The target is a CPCC family cysteine-rich protein from Micromonospora taraxaci.

Target sequence: MAEAGSGTYACPCCRHPTLEGRGHFQICFACGWEDDGQDDEDADTVWGGPNGSLSLTEARRAYAERPVSLADARRAFAERQARWERRRRRPAPETG

Starting nanobody, numbered sequentially along the chain: EVQLVESGGGLVQPGGSLRLSCVGSGRTDLILAMGWYRQAPGQEPEFLARIMIYGLTNYADSVKGRFTISRDLAKSTVYLQMDYLKPEDTAVYYCNAGLGGRKGHAWGQGTQVTVSS

Folding the sequences together gives this model.
Amino acid sequence: MAEAGSGTYACPCCRHPTLEGRGHFQICFACGWEDDGQDDEDADTVWGGPNGSLSLTEARRAYAERPVSLADARRAFAERQARWERRRRRPAPETG
Amino acid sequence: EVQLVESGGGLVQPGGSLRLSCVGSGRTDLILAMGWYRQAPGQEPEFLARIMIYGLTNYADSVKGRFTISRDLAKSTVYLQMDYLKPEDTAVYYCNAGLGGRKGHAWGQGTQVTVSS
Repeated sequence: MAEAGSGTYACPCCRHPTLEGRGHFQICFACGWEDDGQDDEDADTVWGGPNGSLSLTEARRAYAERPVSLADARRAFAERQARWERRRRRPAPETG
Repeated sequence: EVQLVESGGGLVQPGGSLRLSCVGSGRTDLILAMGWYRQAPGQEPEFLARIMIYGLTNYADSVKGRFTISRDLAKSTVYLQMDYLKPEDTAVYYCNAGLGGRKGHAWGQGTQVTVSS
């Protein structure tokens, strides 16, 4: 819960539990879909906005070509956070 | 928390090319996507392109085939290569970063692109 990269709601694109809630414009860290509230009933309609001209159906199809396991997605996200933490600590400014 | 700075705008002739850059700083570990929007005077903002941290791209139909988004994850930088520019591409171009944990979006200050004929 405290770490970014977890959630309890399934992303409508990849179905991984990566969202903290539905319809809050959170970006799924596993597949990149920005959750505007679309789901199965609206999947063929392009809503525009943050997903641009991509319908949920198209996003699902694109994801299916290169799927990612939840474990791999979590590891990739955690590795990026760890890299950022190391940058903050690596070269300390010299006192001047 | 996340600051974005665009560069690369300017005046270009129709048919010409321009490359925009956007550098992120601060809590860049929160960034899950970076992208570009534009707004011409008197018009609503228009989505152009977005790239996710693992490489998936999405383009507006109006620019597909002419604009290419790319990134350098190590530098937290996103680029927009714009080819075959037209007068109707004239606008202020904004960098955008989508953030994790429901932190919303960060926006840059904008850079002017003018395609004069």

All structures and binding effects here are predictions from modelled interfaces, not measurements.

The first mutant is G100M. Predicted verdict: a gain. G100, in the binder's CDR3, has no steady contact with the target, whereas methionine reaches target A4 and the helix residue F77. The flexible, nonpolar side chain plausibly covers hydrophobic surface that glycine leaves bare. Binder I53 also gains contact with target R80, while binder D29 loses a backbone hydrogen bond to R80 and binder Y54 loses contact with target C31. This mutant becomes the incumbent.

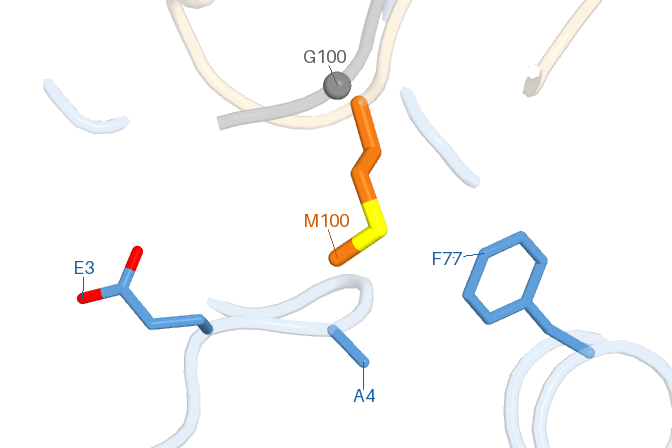
G100M beside target E3, A4 and F77, with the old side chain gray, the new one orange and target residues blue. Here and below, any dashes link polar atoms that lie close in one sampled model; some don't hold up in repeat predictions, and the text doesn't count them.

When K103N is introduced, the modelled complex is about as tight as before. Neither lysine nor asparagine at this CDR3 position holds on to the target, which probably explains why removing the charge matters so little. Neighboring binder R102 loses contact with target Q26. The incumbent stays.

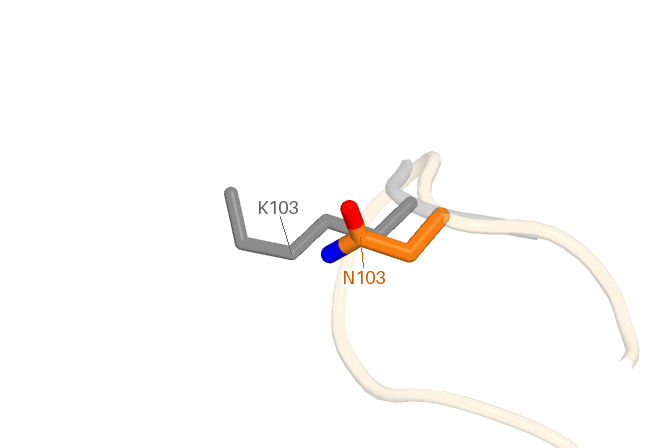
K103N, with no target residue close enough to draw.

Following R27M+D29K+G98S, the binder is expected to bind far less tightly. In the incumbent's CDR1, R27 lies against target W84, and D29 touches W84 and hydrogen-bonds to target Q81. G98, in CDR3, grazes target I27. The mutant has no reliable docked structure. A lysine may be unwelcome near the target's arginine-rich helix, but the three mutations cannot be judged separately, and all are dropped.

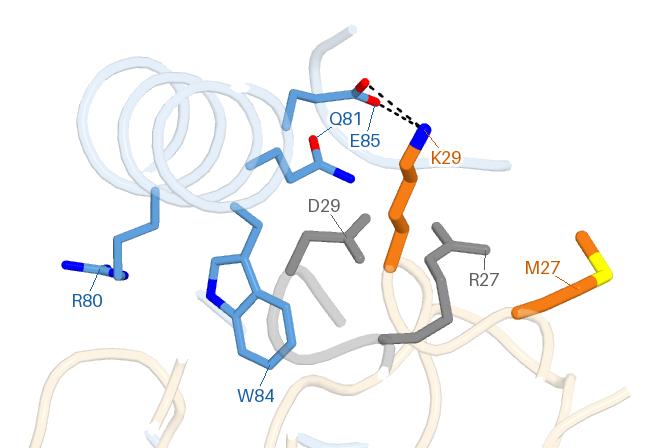
D29K and R27M near target R80, Q81, W84 and E85.

The I53F+Y54F+K103N mutant should, by prediction, bind much more tightly than the incumbent. In CDR2, I53 touches target F77 and R80, and the broader phenylalanine adds A76 on the same helix. Y54F gives up a hydrogen bond to the backbone of target F29 but extends its contact from target A30 to C31. N103 still has no steady partner.

Elsewhere, binder F47 gains target G49 and P50, binder M52 gains target I27, and binder R102 loses target H24 and Q26. Better nonpolar packing by CDR2 is a reasonable explanation, though this mutant alone cannot divide the credit. All three mutations enter the new incumbent.

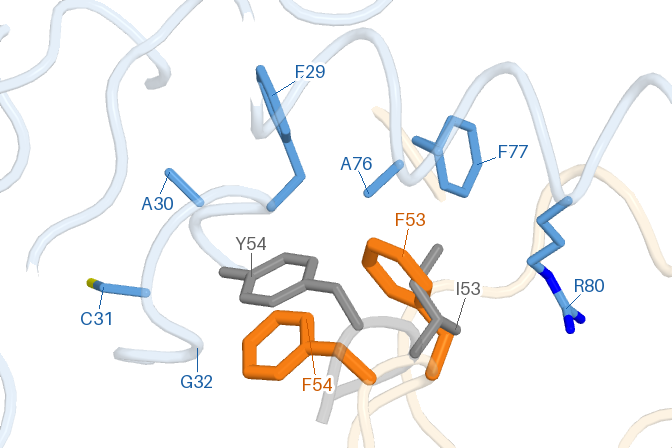
I53F and Y54F with target F29, A30, C31, G32, A76, F77 and R80.

Predicted affinity after M100G is reduced. The reversion removes the methionine's contacts with target F29 and F77. Binder G101 gains a backbone hydrogen bond to target Q26, but the bonds from binder D29 to target Q81 and from binder R102 to the backbone of target E20 disappear. Methionine is now favored over glycine in two backgrounds, and it stays.

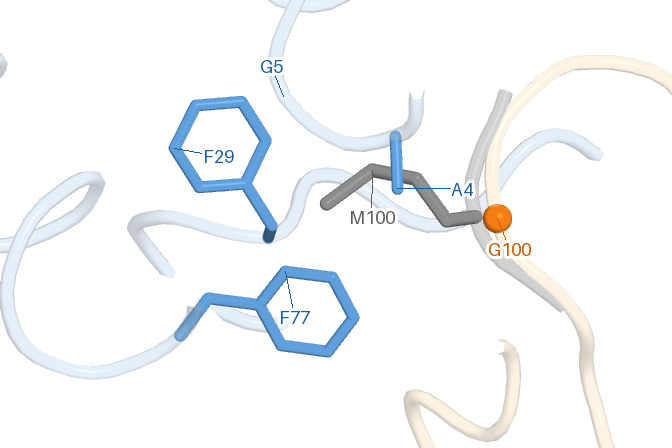
M100G near target A4, G5, F29 and F77.

The G26L+T28W+G98V mutant probably binds far less strongly, according to the model. Binder T28 hydrogen-bonds to target W84 and, through its backbone, to R80, while binder G26 and G98 only brush target W84 and I27, respectively. With all three enlarged, no dependable binding mode emerges. Crowding or the loss of the threonine hydroxyl could be responsible, and the incumbent is kept.

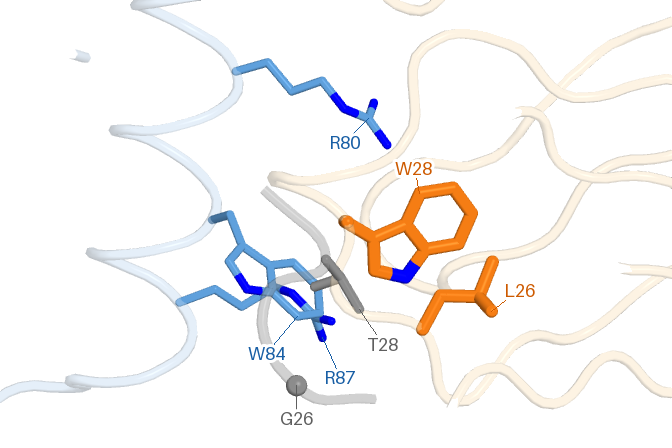
T28W and G26L near target R80, W84 and R87.

Next comes R27Y. Predicted verdict: a large loss. The CDR1 arginine rests against target W84, where its long chain and positive charge suit an aromatic face. Tyrosine might seem able to stack there too, but the model cannot place this mutant with confidence, so the cause is uncertain. R27 stays.

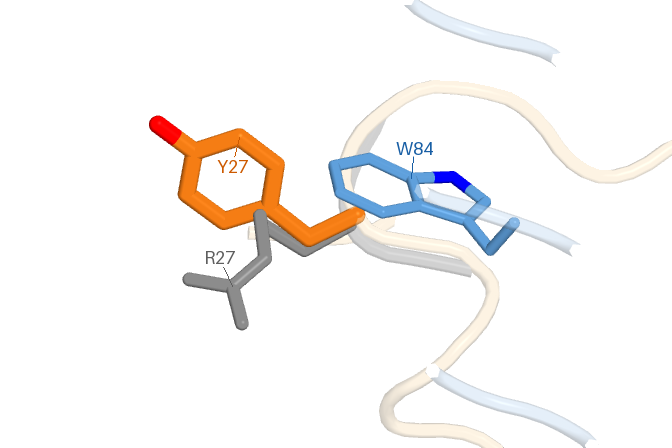
R27Y, laid onto the incumbent's pose, beside target W84.

When L32S is introduced, the computed complex is much weaker. The CDR1 leucine contacts target I27, F29 and F77, a hydrophobic cluster where a strand, a loop and the helix meet. The serine mutant yields no trustworthy pose. A small polar side chain presumably cannot fill this site, and the mutation is discarded.

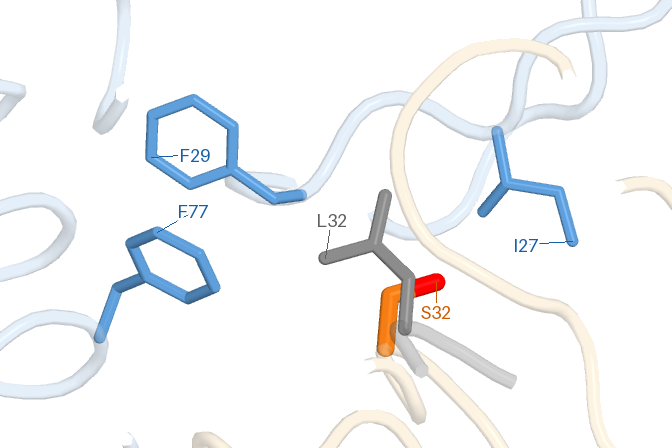
L32S with target I27, F29 and F77.

Following F53V, the binder is predicted to hold the target less tightly. The phenylalanine spans target A76, F77 and R80, while valine only just reaches R80. Binder F54 also loses target A30. Valine is nonpolar but appears too short to cover this stretch of helix, so F53 is retained.

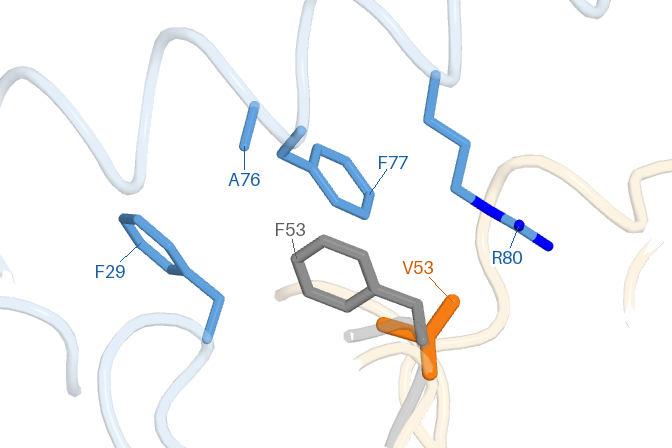
F53V facing target F29, A76, F77 and R80.

The F53I mutant should bind far less tightly than the incumbent, by prediction. Isoleucine keeps target F77 and R80 but misses A76. Binder M52 loses target I27, and binder R102 loses its bond to E20 of the target. This reversion isolates F53 as a contributor to the earlier triple mutant's gain, and the ring stays. The contacts do not explain why isoleucine fares worse than valine, which touches less.

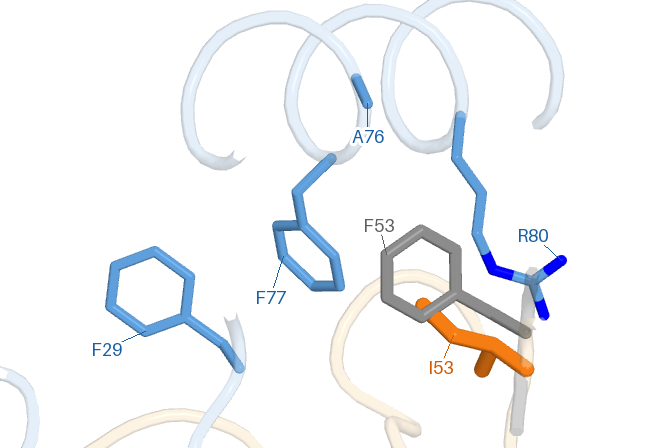
F53I facing target F29, A76, F77 and R80.

Predicted affinity after F53I+F54Y+M100G is sharply reduced. These reversions replace the side chains that meet the target's helix, its A30 and C31, and its F29, and the resulting complex is too uncertain to read. F53I and M100G are each unfavorable alone, so nothing can be concluded about F54Y. The incumbent stands.

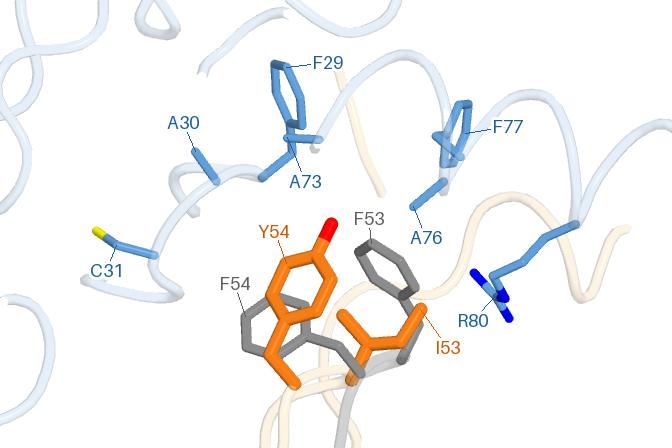
F54Y and F53I among target F29, A30, C31, A73, A76, F77 and R80.

The I31Y mutant probably binds about as strongly as the incumbent in the model. The CDR1 isoleucine only skims target F77 and R80. With tyrosine, the position hydrogen-bonds to R80 through its backbone, which needs no ring, while binder R102 loses its bond to target E20. This side chain seems to contribute little, and I31 is kept.

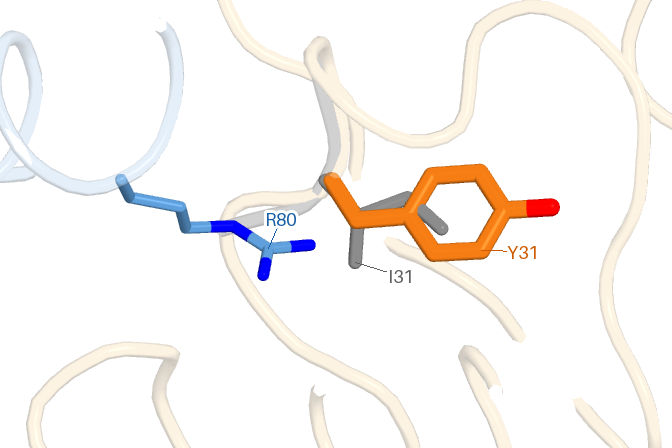
I31Y beside target R80.

G98F follows. Predicted verdict: a large loss. The CDR3 glycine sits at the edge of contact with target I27, and the phenylalanine mutant gives no credible docking. A light contact need not mean spare room: a ring here may crowd the target's strand or distort the binder's loop. Glycine stays.

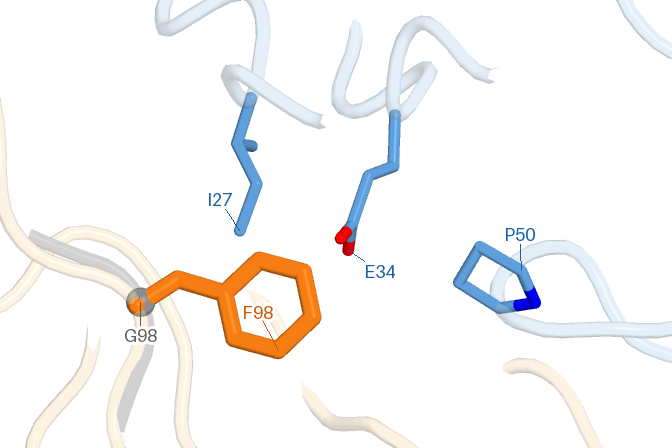
G98F, laid onto the incumbent's pose, near target I27, E34 and P50.

When F54R is introduced, the predicted complex is far weaker. The CDR2 phenylalanine lies on target A30 and C31, whereas arginine leaves both and touches target V68. The bond from binder R102 to target E20 is also lost. The small, nonpolar loop residues likely prefer a neutral ring to a charged chain, and F54 remains.

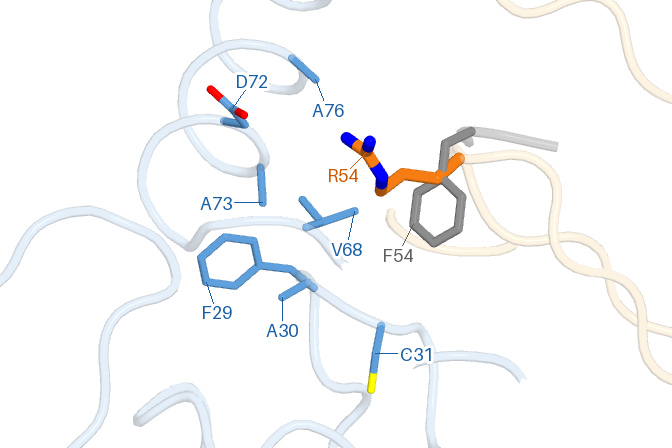
F54R with target F29, A30, C31, V68, D72, A73 and A76.

Following G98N, the binder is expected to bind much less tightly. Asparagine packs against target I27 and hydrogen-bonds to target E34, both beyond what glycine manages. Binder R50 gains a bond to the backbone of target P50, while binder R102 loses its bond to target E20. These contacts do not account for the loss. Every mutant so far that replaces G98 fares badly, suggesting a need for glycine's small size or backbone freedom, and the incumbent keeps it.

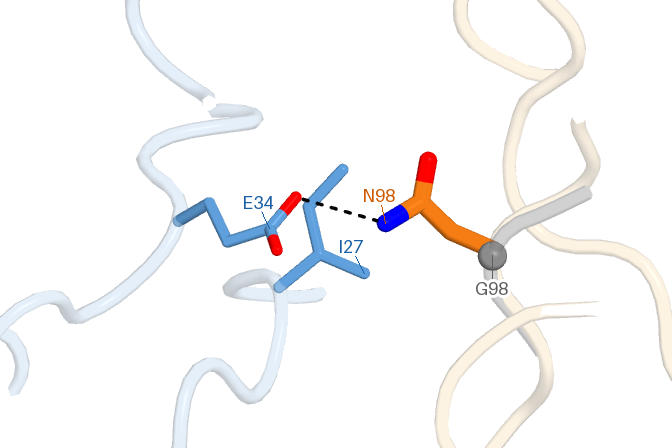
G98N next to target I27 and E34.

The L30I+F53S+Y59Q mutant should bind far less tightly, on the model's estimate. In the incumbent, L30 of CDR1 brushes target F77, F53 covers the helix, and Y59 of CDR2 bonds to target S53 through its backbone. No convincing complex is found for the mutant. Losing the F53 ring is a likely cause given the single mutants there, but the other two mutations are not cleared. None is carried forward.

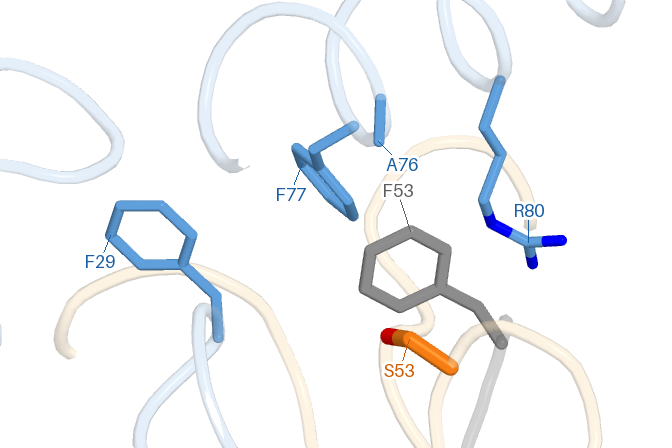
F53S, laid onto the incumbent's pose, near target F29, A76, F77 and R80.

Predicted affinity after L32I is improved. Isoleucine touches the same target I27, F29 and F77 as leucine and, unlike serine, preserves the site's hydrophobic character. Its different branching may seat the binder better. Binder H105 gains target I27, and binder R50 bonds to the backbone of target P50. Binder D61 gains a bond to target S53 as binder Y59 and K64 each lose one, and binder F47 loses target G49. This mutant becomes the incumbent.

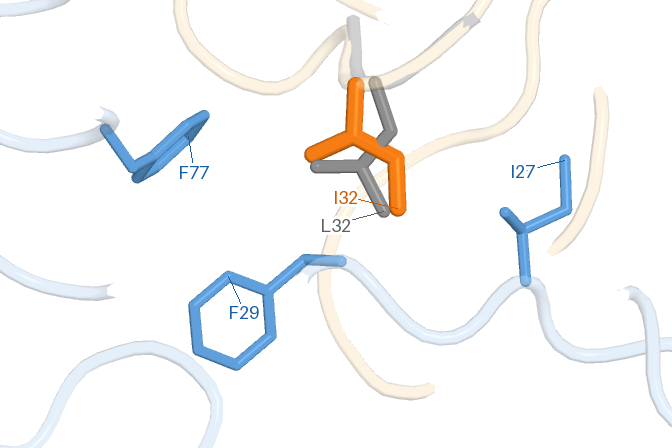
L32I with target I27, F29 and F77.

The N58Y mutant probably binds much less strongly, as modelled. The CDR2 asparagine hydrogen-bonds to the backbone of target N51 and touches target L54. Tyrosine keeps L54 but bonds to the backbone of target C31 instead, also touching C31 and G32. Binder A33, Y37 and F53 gain contacts, while binder I32 loses target F77, binder F47 loses target P50 and binder D29 loses target Q81. The bulky ring may shift the whole interface, and N58 is retained.

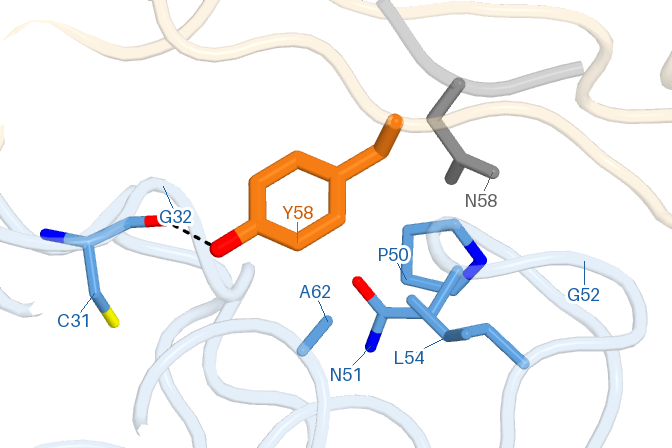
N58Y among target C31, G32, P50, N51, G52, L54 and A62.

Then comes L56F. Predicted verdict: a large loss. Both side chains at this CDR2 position make only glancing contact with target C31. However, binder F53 loses target R80, binder F54 loses C31, and binder N58 loses its bond to target N51. The ring seems to unsettle its neighbors while adding nothing, so L56 stays.

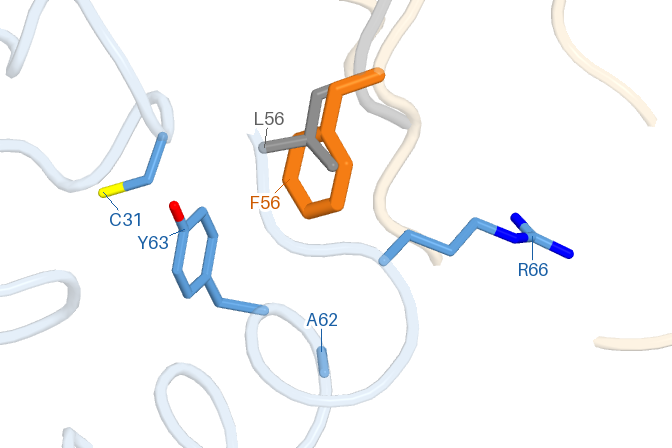
L56F, with the old binder laid onto the new pose, near target C31, A62, Y63 and R66.

The best design overall is L32I+I53F+Y54F+G100M+K103N, with a confidently modelled interface and predicted binding far stronger than the starting nanobody's.

Final sequence: EVQLVESGGGLVQPGGSLRLSCVGSGRTDLIIAMGWYRQAPGQEPEFLARIMFFGLTNYADSVKGRFTISRDLAKSTVYLQMDYLKPEDTAVYYCNAGLMGRNGHAWGQGTQVTVSS

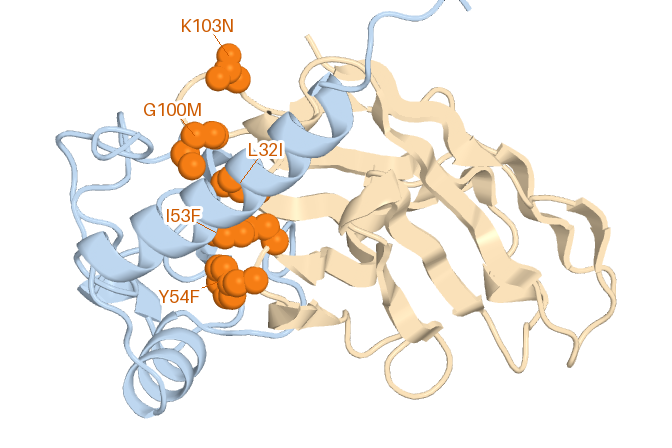
The final complex, with the target pale blue, the binder pale orange and side chains that differ from the start as orange spheres.

The predictions favor a binder that covers the target's hydrophobic I27, F29 and F77 and the surface beside them. That calls for a branched nonpolar residue at binder position 32, preferably isoleucine, methionine at 100, an aromatic ring at 53 against the helix, and a neutral ring at 54 over target A30 and C31. Binder M52 adds to this packing.

Polar contacts surround that core in the final model, though most are not tested individually. Binder T28 and D29 bond to the target's helix, R50 forms a salt bridge with target E34, H105 also bonds to E34, and N58 and D61 hold the target loop at N51 and S53. The predictions favor keeping binder R27 and G98, and tolerate the changes tried at 31 and 103. They argue against shrinking 32, 53 or 100, placing arginine at 54, or adding rings at 56, 58 or 98.